The binder covers a patch of the target where a helical face, bearing greasy and acidic side chains, meets neighboring loops. The target is a bacterial methylated-DNA-[protein]-cysteine S-methyltransferase DNA binding domain-containing protein, and the binder is a nanobody. All structures and outcomes here are computed estimates, not measurements.

Target sequence: MIGPNFYERVYDFVRQVPRGQVVTYGQVAACLGAPRSSRAVGYALRALTADNDVPWHRVVNHRGQISPRYPAESPMLQRLLLEDEGVRFDTQSRIDLSVYRWHPEEAGM

Starting nanobody: QLQLVESGGGLVQAGGSMRLSCAASRNVIDVLVGWHRQAPGKQRELVAKIVDKRTDYADSVKGRFTISRDNTKNTVYLQMNSLKVEDTAVYYCAAIDRRSFRLYWGQGTQVTVSS

This is the structural model for those sequences.
């Protein structure tokens, strides 16, 4: 169930994702207590304004891929930002989630 | 805001060389800078990028193109050698502010390689 302030809760969570690591949309949704709301996470991230400090580029789909539904610049921007942080893409433009997926303390212990 | 102005494009014969410049309106030290190109009927593609001390190139231009940066002039360069007709495109400078994750584009400069 998506409550009030869901967008701000998404932003607060994503701010915690370390440089060089990623999370999935479903992972964000689950960690916020709304495991069926991964699409709503995507909408929250698309609502970000230009003057934000949220590392939205660190959120990828469950296959380790950048979403193709952005304009051409948006997928290009996300890849450039991730590569700058040391995240590598394979020949199919996928990120190895076993290497790069962040496991926050709440989930890891 | 960050403004980017490309220059140096034009007409060149195949096998020739050309140098593009991207002048930034302010310091680009914390900025990831890249050159992109868009040929007629194709999607825009990354050609070269530079951040800190690292450079990276598309496979189609490795060994022929060199990206470099002069931080004292807030300018990034693309040296293009051994040009081919398939290098014909509008070349865009792009910059990514690493603090705000914003993307800035120049207006583009046409490069035409004739046989």
């Amino acid at each position: 169930m998506i409550g009030p302030n869901f967008y701000e809760r998404v932003y607060d969570f994503v701010r915690q994702v370390p440089r060089g690591q990623v999370v999935t949309y479903g992972q964000v949704a689950a960690c916020l207590g709304a495991p069926r709301s991964s699409r709503a996470v995507g909408y929250a991230l698309r609502a970000l304004t230009a003057d934000n400090d949220v590392p939205w580029h660190r959120v990828v789909n469950h296959r380790g891929q950048i979403s193709p539904r952005y304009p051409a610049e948006s997928p290009m921007l996300q890849r450039l930002l991730l590569e700058d942080e040391g995240v590598r893409f394979d020949t199919q433009s996928r990120i190895d989630l076993s290497v790069y997926r962040w496991h926050p303390e709440e989930a890891g212990m | 805001q960050l403004q980017l102005v490309e220059s140096g494009g034009g007409l060149v014969q195949a096998g020739g060389s050309m140098r593009l410049s991207c002048a930034a309106s302010r310091n680009v030290i914390d900025v990831l800078v890249g050159w992109h190109r868009q040929a007629p009927g194709k999607q825009r593609e990354l050609v070269a990028k530079i951040v800190d001390k690292r450079t990276d190139y598309a496979d189609s231009v490795k060994g022929r193109f060199t990206i470099s940066r002069d931080n004292t002039k807030n300018t990034v360069y693309l040296q293009m050698n051994s040009l081919k007709v398939e290098d014909t495109a509008v070349y865009y400078c792009a910059a990514i502010d690493r603090r705000s994750f914003r993307l800035y584009w120049g207006q583009g400069t046409q490069v035409t390689v004739s046989s």

Numbering runs sequentially along each chain, without an antibody scheme. Each trial makes its substitutions in the incumbent, the best design so far, and is judged against it.

## Trial 1: Position 103

Q: After the substitution of leucine 103 to methionine, does binding go down?

A: No, predicted binding goes up sharply, and the variant becomes the incumbent. In CDR3, Leu103 rests against the target's Glu73 and Leu77, whereas methionine keeps only Leu77. Its flexible, unbranched chain may fit this greasy spot more comfortably, though the contacts alone do not explain so large a gain.

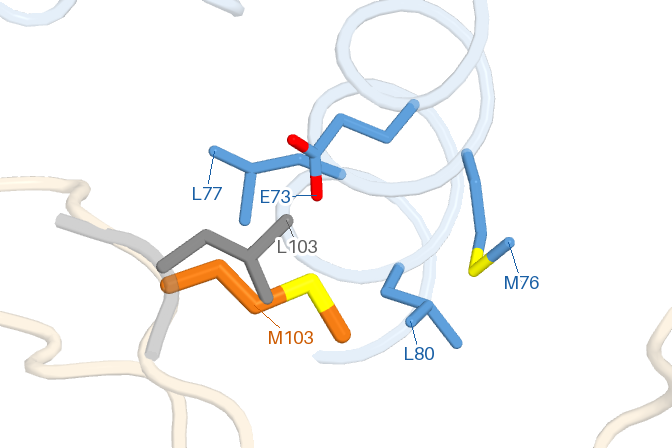
Leucine 103 to methionine, with the old side chain gray, the new one orange, and target residues Glu73, Met76, Leu77 and Leu80 blue. Throughout, dashed lines are the polar contacts of just the one model drawn; the text follows the consensus of the predictions, so the two can differ.

## Trial 2: Positions 96 and 102

Q: Is there any binding penalty from isoleucine 96 to lysine with arginine 102 to leucine?

A: Yes, a heavy predicted penalty. In the incumbent's CDR3, Ile96 nestles against the target's Leu77, Leu80 and Leu81, and Arg102 against its Ala50. The variant cannot be placed reliably. Burying a charge among leucines is a plausible cause, but neither substitution is tested alone.

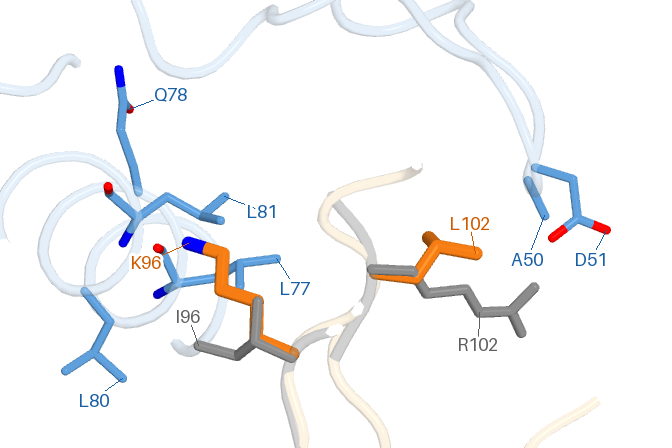
Isoleucine 96 to lysine and arginine 102 to leucine, laid onto the earlier pose near target Ala50, Leu77, Leu80 and Leu81.

## Trial 3: Position 51

Q: Is valine 51 to phenylalanine enhancing, neutral or detrimental for affinity?

A: It is predicted to be strongly detrimental. Either side chain at this CDR2 position only grazes the target's Asp84, but the binder's Leu32 now loses its contact with that residue. The bulky ring may disturb nearby packing while adding little of its own.

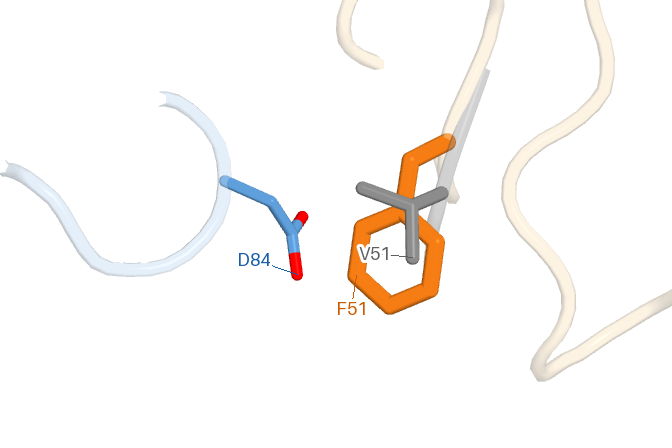
Valine 51 to phenylalanine, with target Asp84.

## Trial 4: Position 101

Q: Would phenylalanine 101 to histidine loosen the binder's grip?

A: Yes, the modelled grip loosens greatly. Phe101 in CDR3 lies against target loop residues Asp53, Val54, Pro55, Trp56 and His57, plus helical Leu81. Histidine keeps most of these and hydrogen-bonds to the Val54 backbone, while the binder's Arg102 gains a salt bridge to target Asp51. These polar gains apparently cannot replace a larger, greasier ring.

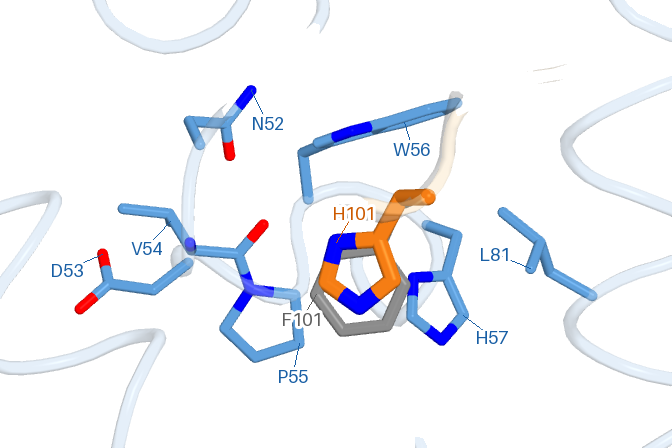
Phenylalanine 101 to histidine, with target Val54, Pro55, Trp56, His57 and Leu81.

## Trial 5: Position 103

Q: Does methionine 103 to lysine give the target a stronger partner than the incumbent?

A: No, a far weaker one is predicted. Met103 leans on the target's Leu77, whereas the lysine variant has no dependable binding arrangement. Lysine is also long and flexible, so its charge beside a hydrophobic surface is the likely problem.

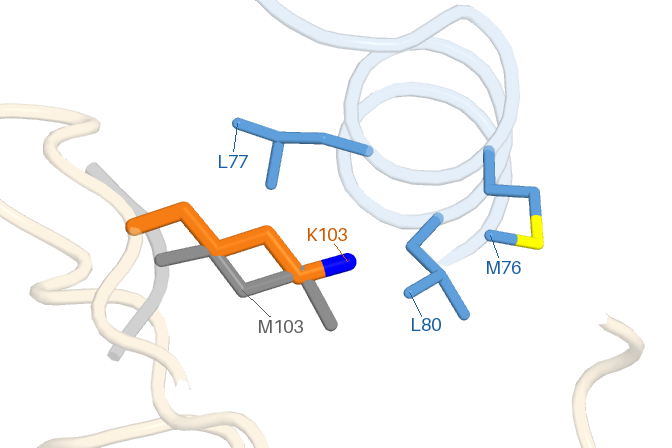
Methionine 103 to lysine, with target Met76, Leu77 and Leu80.

## Trial 6: Position 98

Q: Is arginine 98 to histidine better, worse or the same for binding?

A: Worse, by prediction. Arg98 in CDR3 forms a salt bridge with the target's Asp84, though it also sits near the target's positive Arg19. Histidine merely touches Asp84, which suggests that the bridge is worth more than relief from the repulsion.

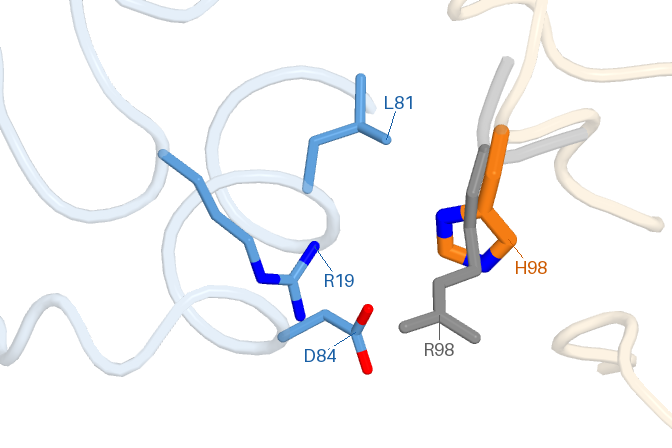
Arginine 98 to histidine, with target Arg19, Leu81 and Asp84.

## Trial 7: Position 99

Q: Does binding drop after arginine 99 to methionine?

A: Yes, computed binding drops. Arg99 in CDR3 skims the target's Asn52 and Asp53, and methionine skims only Asn52. Such faint contacts explain little, although a longer-range attraction to the acidic loop may be lost.

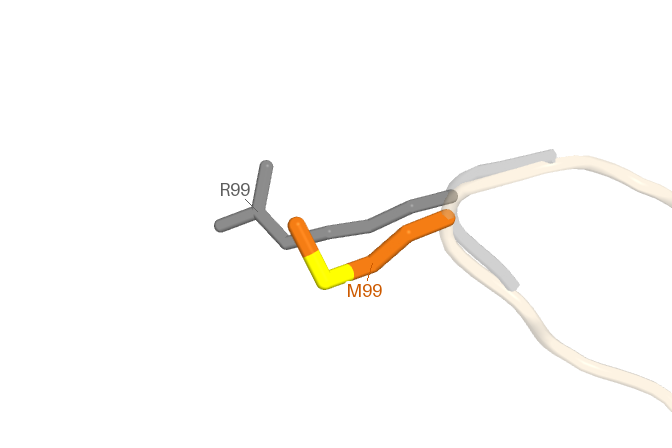
Arginine 99 to methionine, with no target residue close enough to draw.

## Trial 8: Position 49

Q: Does lysine 49 to isoleucine carry a binding penalty?

A: Yes, a large one is expected. This CDR2 position trades a salt bridge with the target's Glu83 for contact with its Met76 and Leu80, and the binder shifts. Binder Leu46 gains contacts on the helix, but binder Leu32 and Arg54 let go of target Asp84, and Ile96 leaves target Leu80. The binder's Asp52 also approaches the like-charged Asp84. The lysine may therefore help set the binder's orientation.

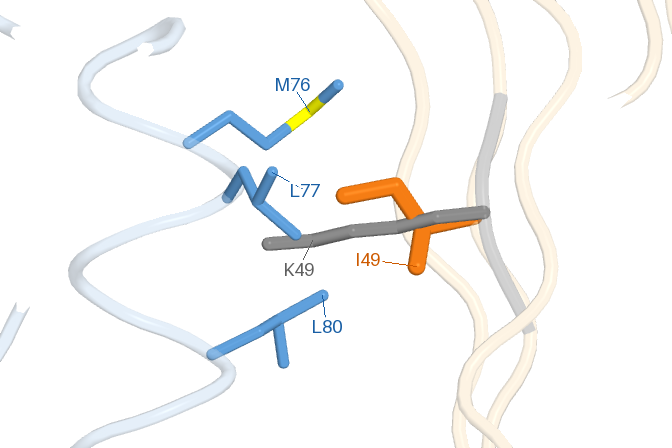
Lysine 49 to isoleucine, with the old binder laid onto the new pose near target Met76, Leu77 and Leu80.

## Trial 9: Position 100

Q: How does serine 100 to arginine rate for affinity: enhancing, neutral or detrimental?

A: Enhancing, as computed, and the variant becomes the incumbent. Ser100 in CDR3 brushes the target's Asn52, and arginine brushes Asp51 as well. No salt bridge appears, so the benefit may come from general attraction to the acidic loop.

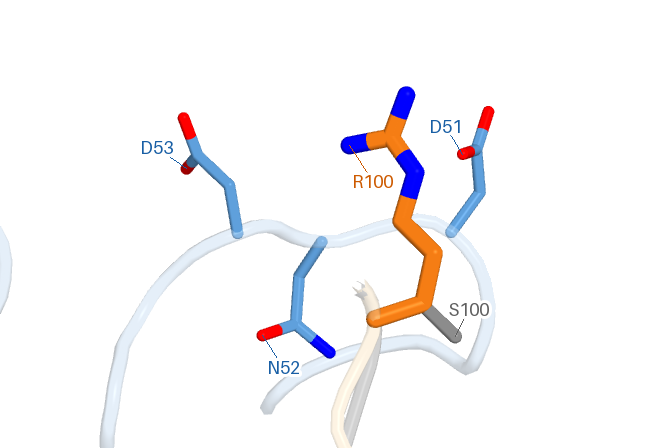
Serine 100 to arginine, with target Asp51, Asn52 and Asp53.

## Trial 10: Position 29

Q: With isoleucine 29 to valine, would the binder lose grip?

A: No, the predicted grip stays about the same, and the substitution is not kept. Neither side chain at this CDR1 position makes lasting contact with the target. A backbone hydrogen bond appears between binder Phe101 and target Trp56, without evident benefit.

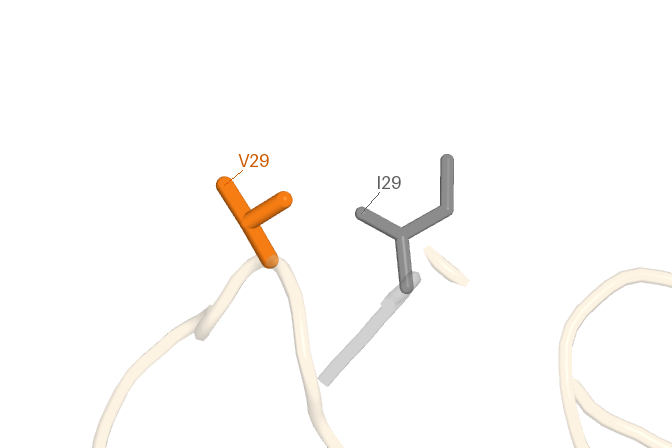
Isoleucine 29 to valine, with the old binder laid onto the new pose and no target residue near enough to draw.

## Trial 11: Positions 98 and 102

Q: Do arginine 98 to phenylalanine and arginine 102 to lysine make a stronger partner for the target?

A: No, the modelled partner is weaker. Phe98 lies against the target's Leu81 and Asp84 but cannot form the salt bridge, and binder Leu32 loses Asp84. Lys102 keeps both the charge and the contact with target Ala50. That points toward position 98, although the pairing prevents firm blame.

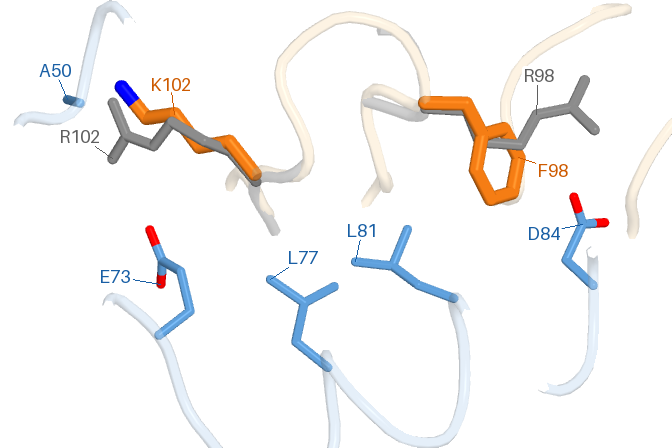
Arginine 98 to phenylalanine and arginine 102 to lysine, with target Ala50, Leu81 and Asp84.

## Trial 12: Position 101

Q: Does phenylalanine 101 to glutamine leave binding better, worse or the same?

A: Predicted binding is far worse. Glutamine hydrogen-bonds to the target's His57 and Val54 backbone, but of the ring's broad packing only the contact with Trp56 survives. As with histidine, hydrogen bonds seem a poor exchange for hydrophobic surface.

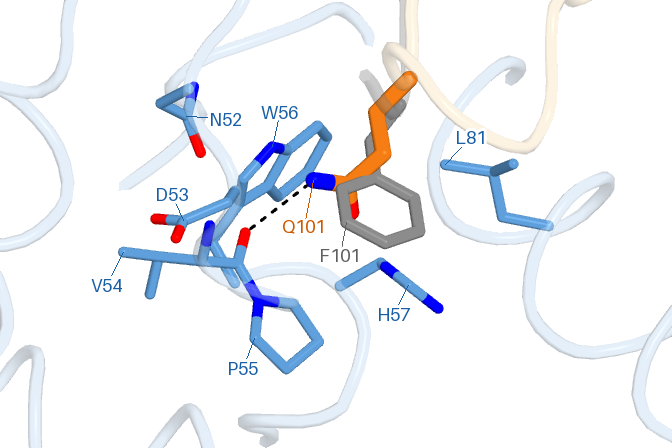
Phenylalanine 101 to glutamine, with target Val54, Trp56 and His57.

## Trial 13: Positions 98 and 101

Q: After arginine 98 to alanine and phenylalanine 101 to isoleucine, does binding fall?

A: Yes, computed binding falls steeply, and the binder's placement becomes uncertain. Alanine cannot bridge to the target's Asp84, and isoleucine has no flat ring to lay against the target loop. Either loss could contribute, and their shares are unknown.

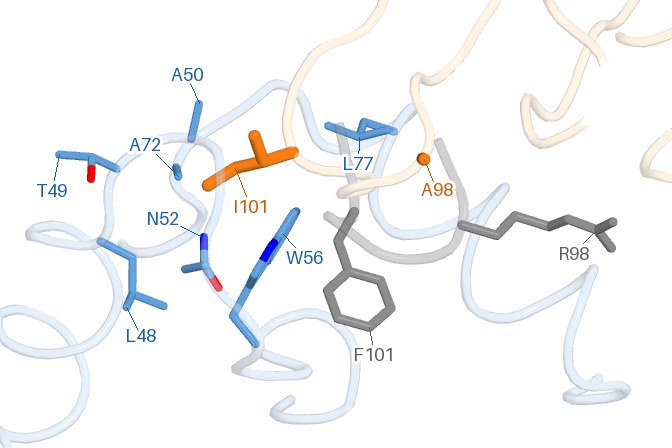
Arginine 98 to alanine and phenylalanine 101 to isoleucine, with target Ala50, Asn52, Trp56 and Leu77.

## Trial 14: Position 101

Q: Any binding penalty from phenylalanine 101 to leucine?

A: Yes, a penalty is predicted. Leucine holds the target's Trp56, His57 and Leu81 but gives up Asp53, Val54 and Pro55. The setback is milder than with histidine or glutamine, suggesting that greasiness does part of the job and the ring's reach does the rest.

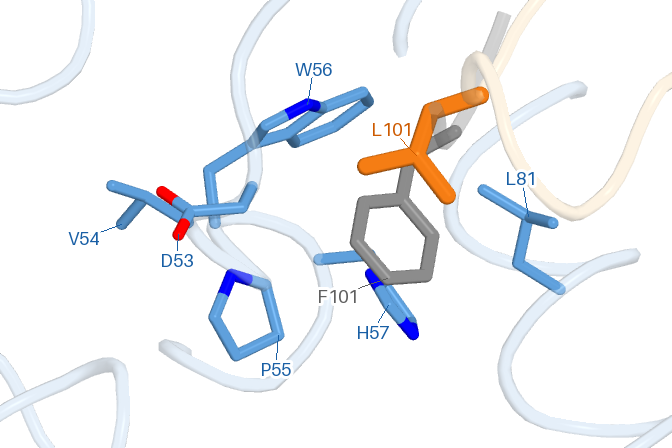
Phenylalanine 101 to leucine, with target Asp53 through His57 and Leu81.

## Trial 15: Positions 31 and 32

Q: Taken together, are valine 31 to aspartate and leucine 32 to isoleucine enhancing, neutral or detrimental?

A: They enhance predicted affinity, and both pass into the new incumbent. In CDR1, position 31 has no persistent target contact before or after, and Ile32 meets the target's Asp84 as leucine does. Binder Phe101 gains the backbone hydrogen bond to target Trp56, but that bond brings no clear gain in trial 10. The contacts leave the improvement unexplained, and neither substitution can claim it alone.

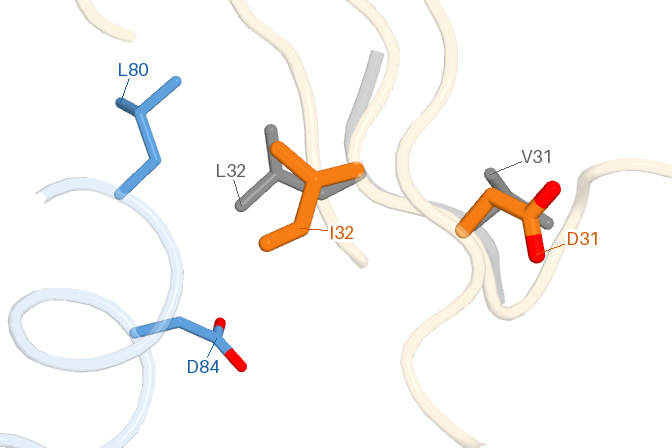
Valine 31 to aspartate and leucine 32 to isoleucine, with target Leu80 and Asp84.

## Trial 16: Position 96

Q: Would isoleucine 96 to tryptophan cost the binder some grip?

A: Yes, its grip is expected to loosen severely. Ile96 fits against the target's Leu77, Leu80 and Leu81, while the variant finds no convincing position on the target. Tryptophan is hydrophobic too, but probably too large for this space.

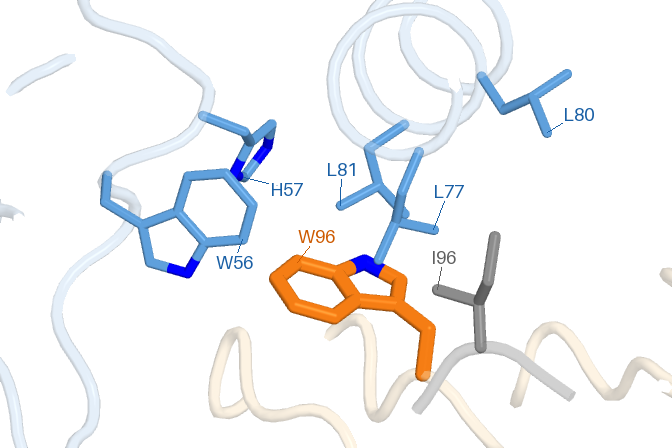
Isoleucine 96 to tryptophan, with target Trp56, His57, Leu77, Leu80 and Leu81.

## Trial 17: Positions 96 and 102

Q: Does the target gain a stronger partner from isoleucine 96 to glutamate with arginine 102 to tryptophan?

A: No, the prediction is a much weaker one, with no trustworthy geometry for the complex. Glutamate would bring charge to the target's leucine cluster, and tryptophan would replace a positive side chain beside its Ala50. Both could hurt, and the trial does not separate them.

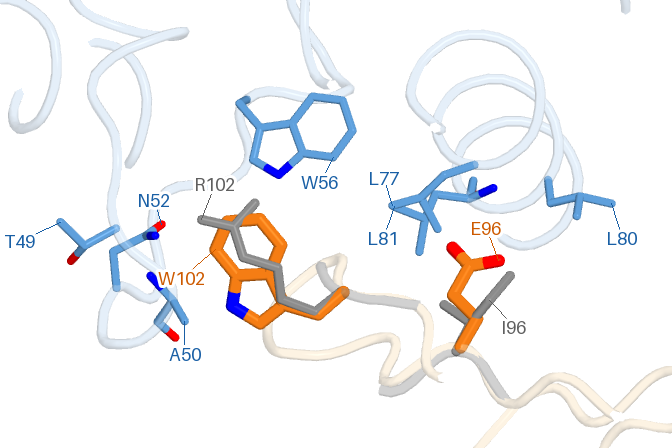
Isoleucine 96 to glutamate and arginine 102 to tryptophan, laid onto the earlier pose near target Ala50, Leu77, Leu80 and Leu81.

## The overall best and what the target wants

The best design is the variant from trial 15, combining valine 31 to aspartate, leucine 32 to isoleucine, serine 100 to arginine and leucine 103 to methionine. It is predicted to bind far better than the start, with a confidently modelled interface.

Final nanobody: QLQLVESGGGLVQAGGSMRLSCAASRNVIDDIVGWHRQAPGKQRELVAKIVDKRTDYADSVKGRFTISRDNTKNTVYLQMNSLKVEDTAVYYCAAIDRRRFRMYWGQGTQVTVSS

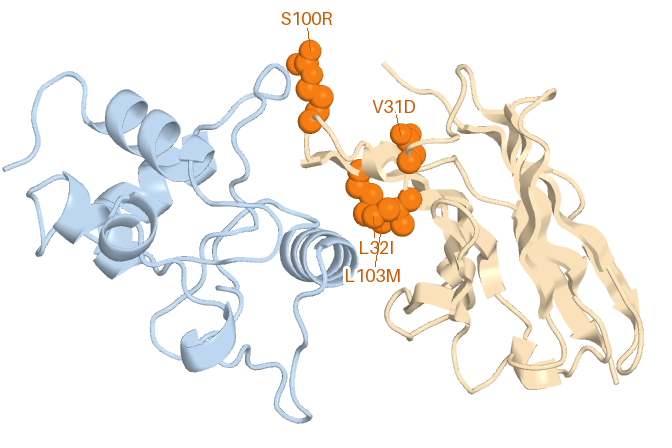
The final complex, with the target pale blue, the binder pale orange and side chains that differ from the start as orange spheres.

The predictions favor an interface carried by hydrophobic CDR3 side chains. Ile96 suits the target's Leu77, Leu80 and Leu81, flexible Met103 suits Leu77, and the Phe101 ring spans the target's loop and helix. Binder Ile32 and framework His36 add contacts with target Asp84 and Met76, respectively.

Around that core, the predictions favor positive charge: Arg98 bridging to target Asp84, and Arg99 and Arg100 near the acidic loop. Binder Lys49 also appears worth keeping, although its bridge to target Glu83 is not among the final design's contacts.

They disfavor charge at binder positions 96 and 103, large rings at 51 and 96, polar or smaller side chains at 101, and removal of the positive charge at 49, 98 or 99.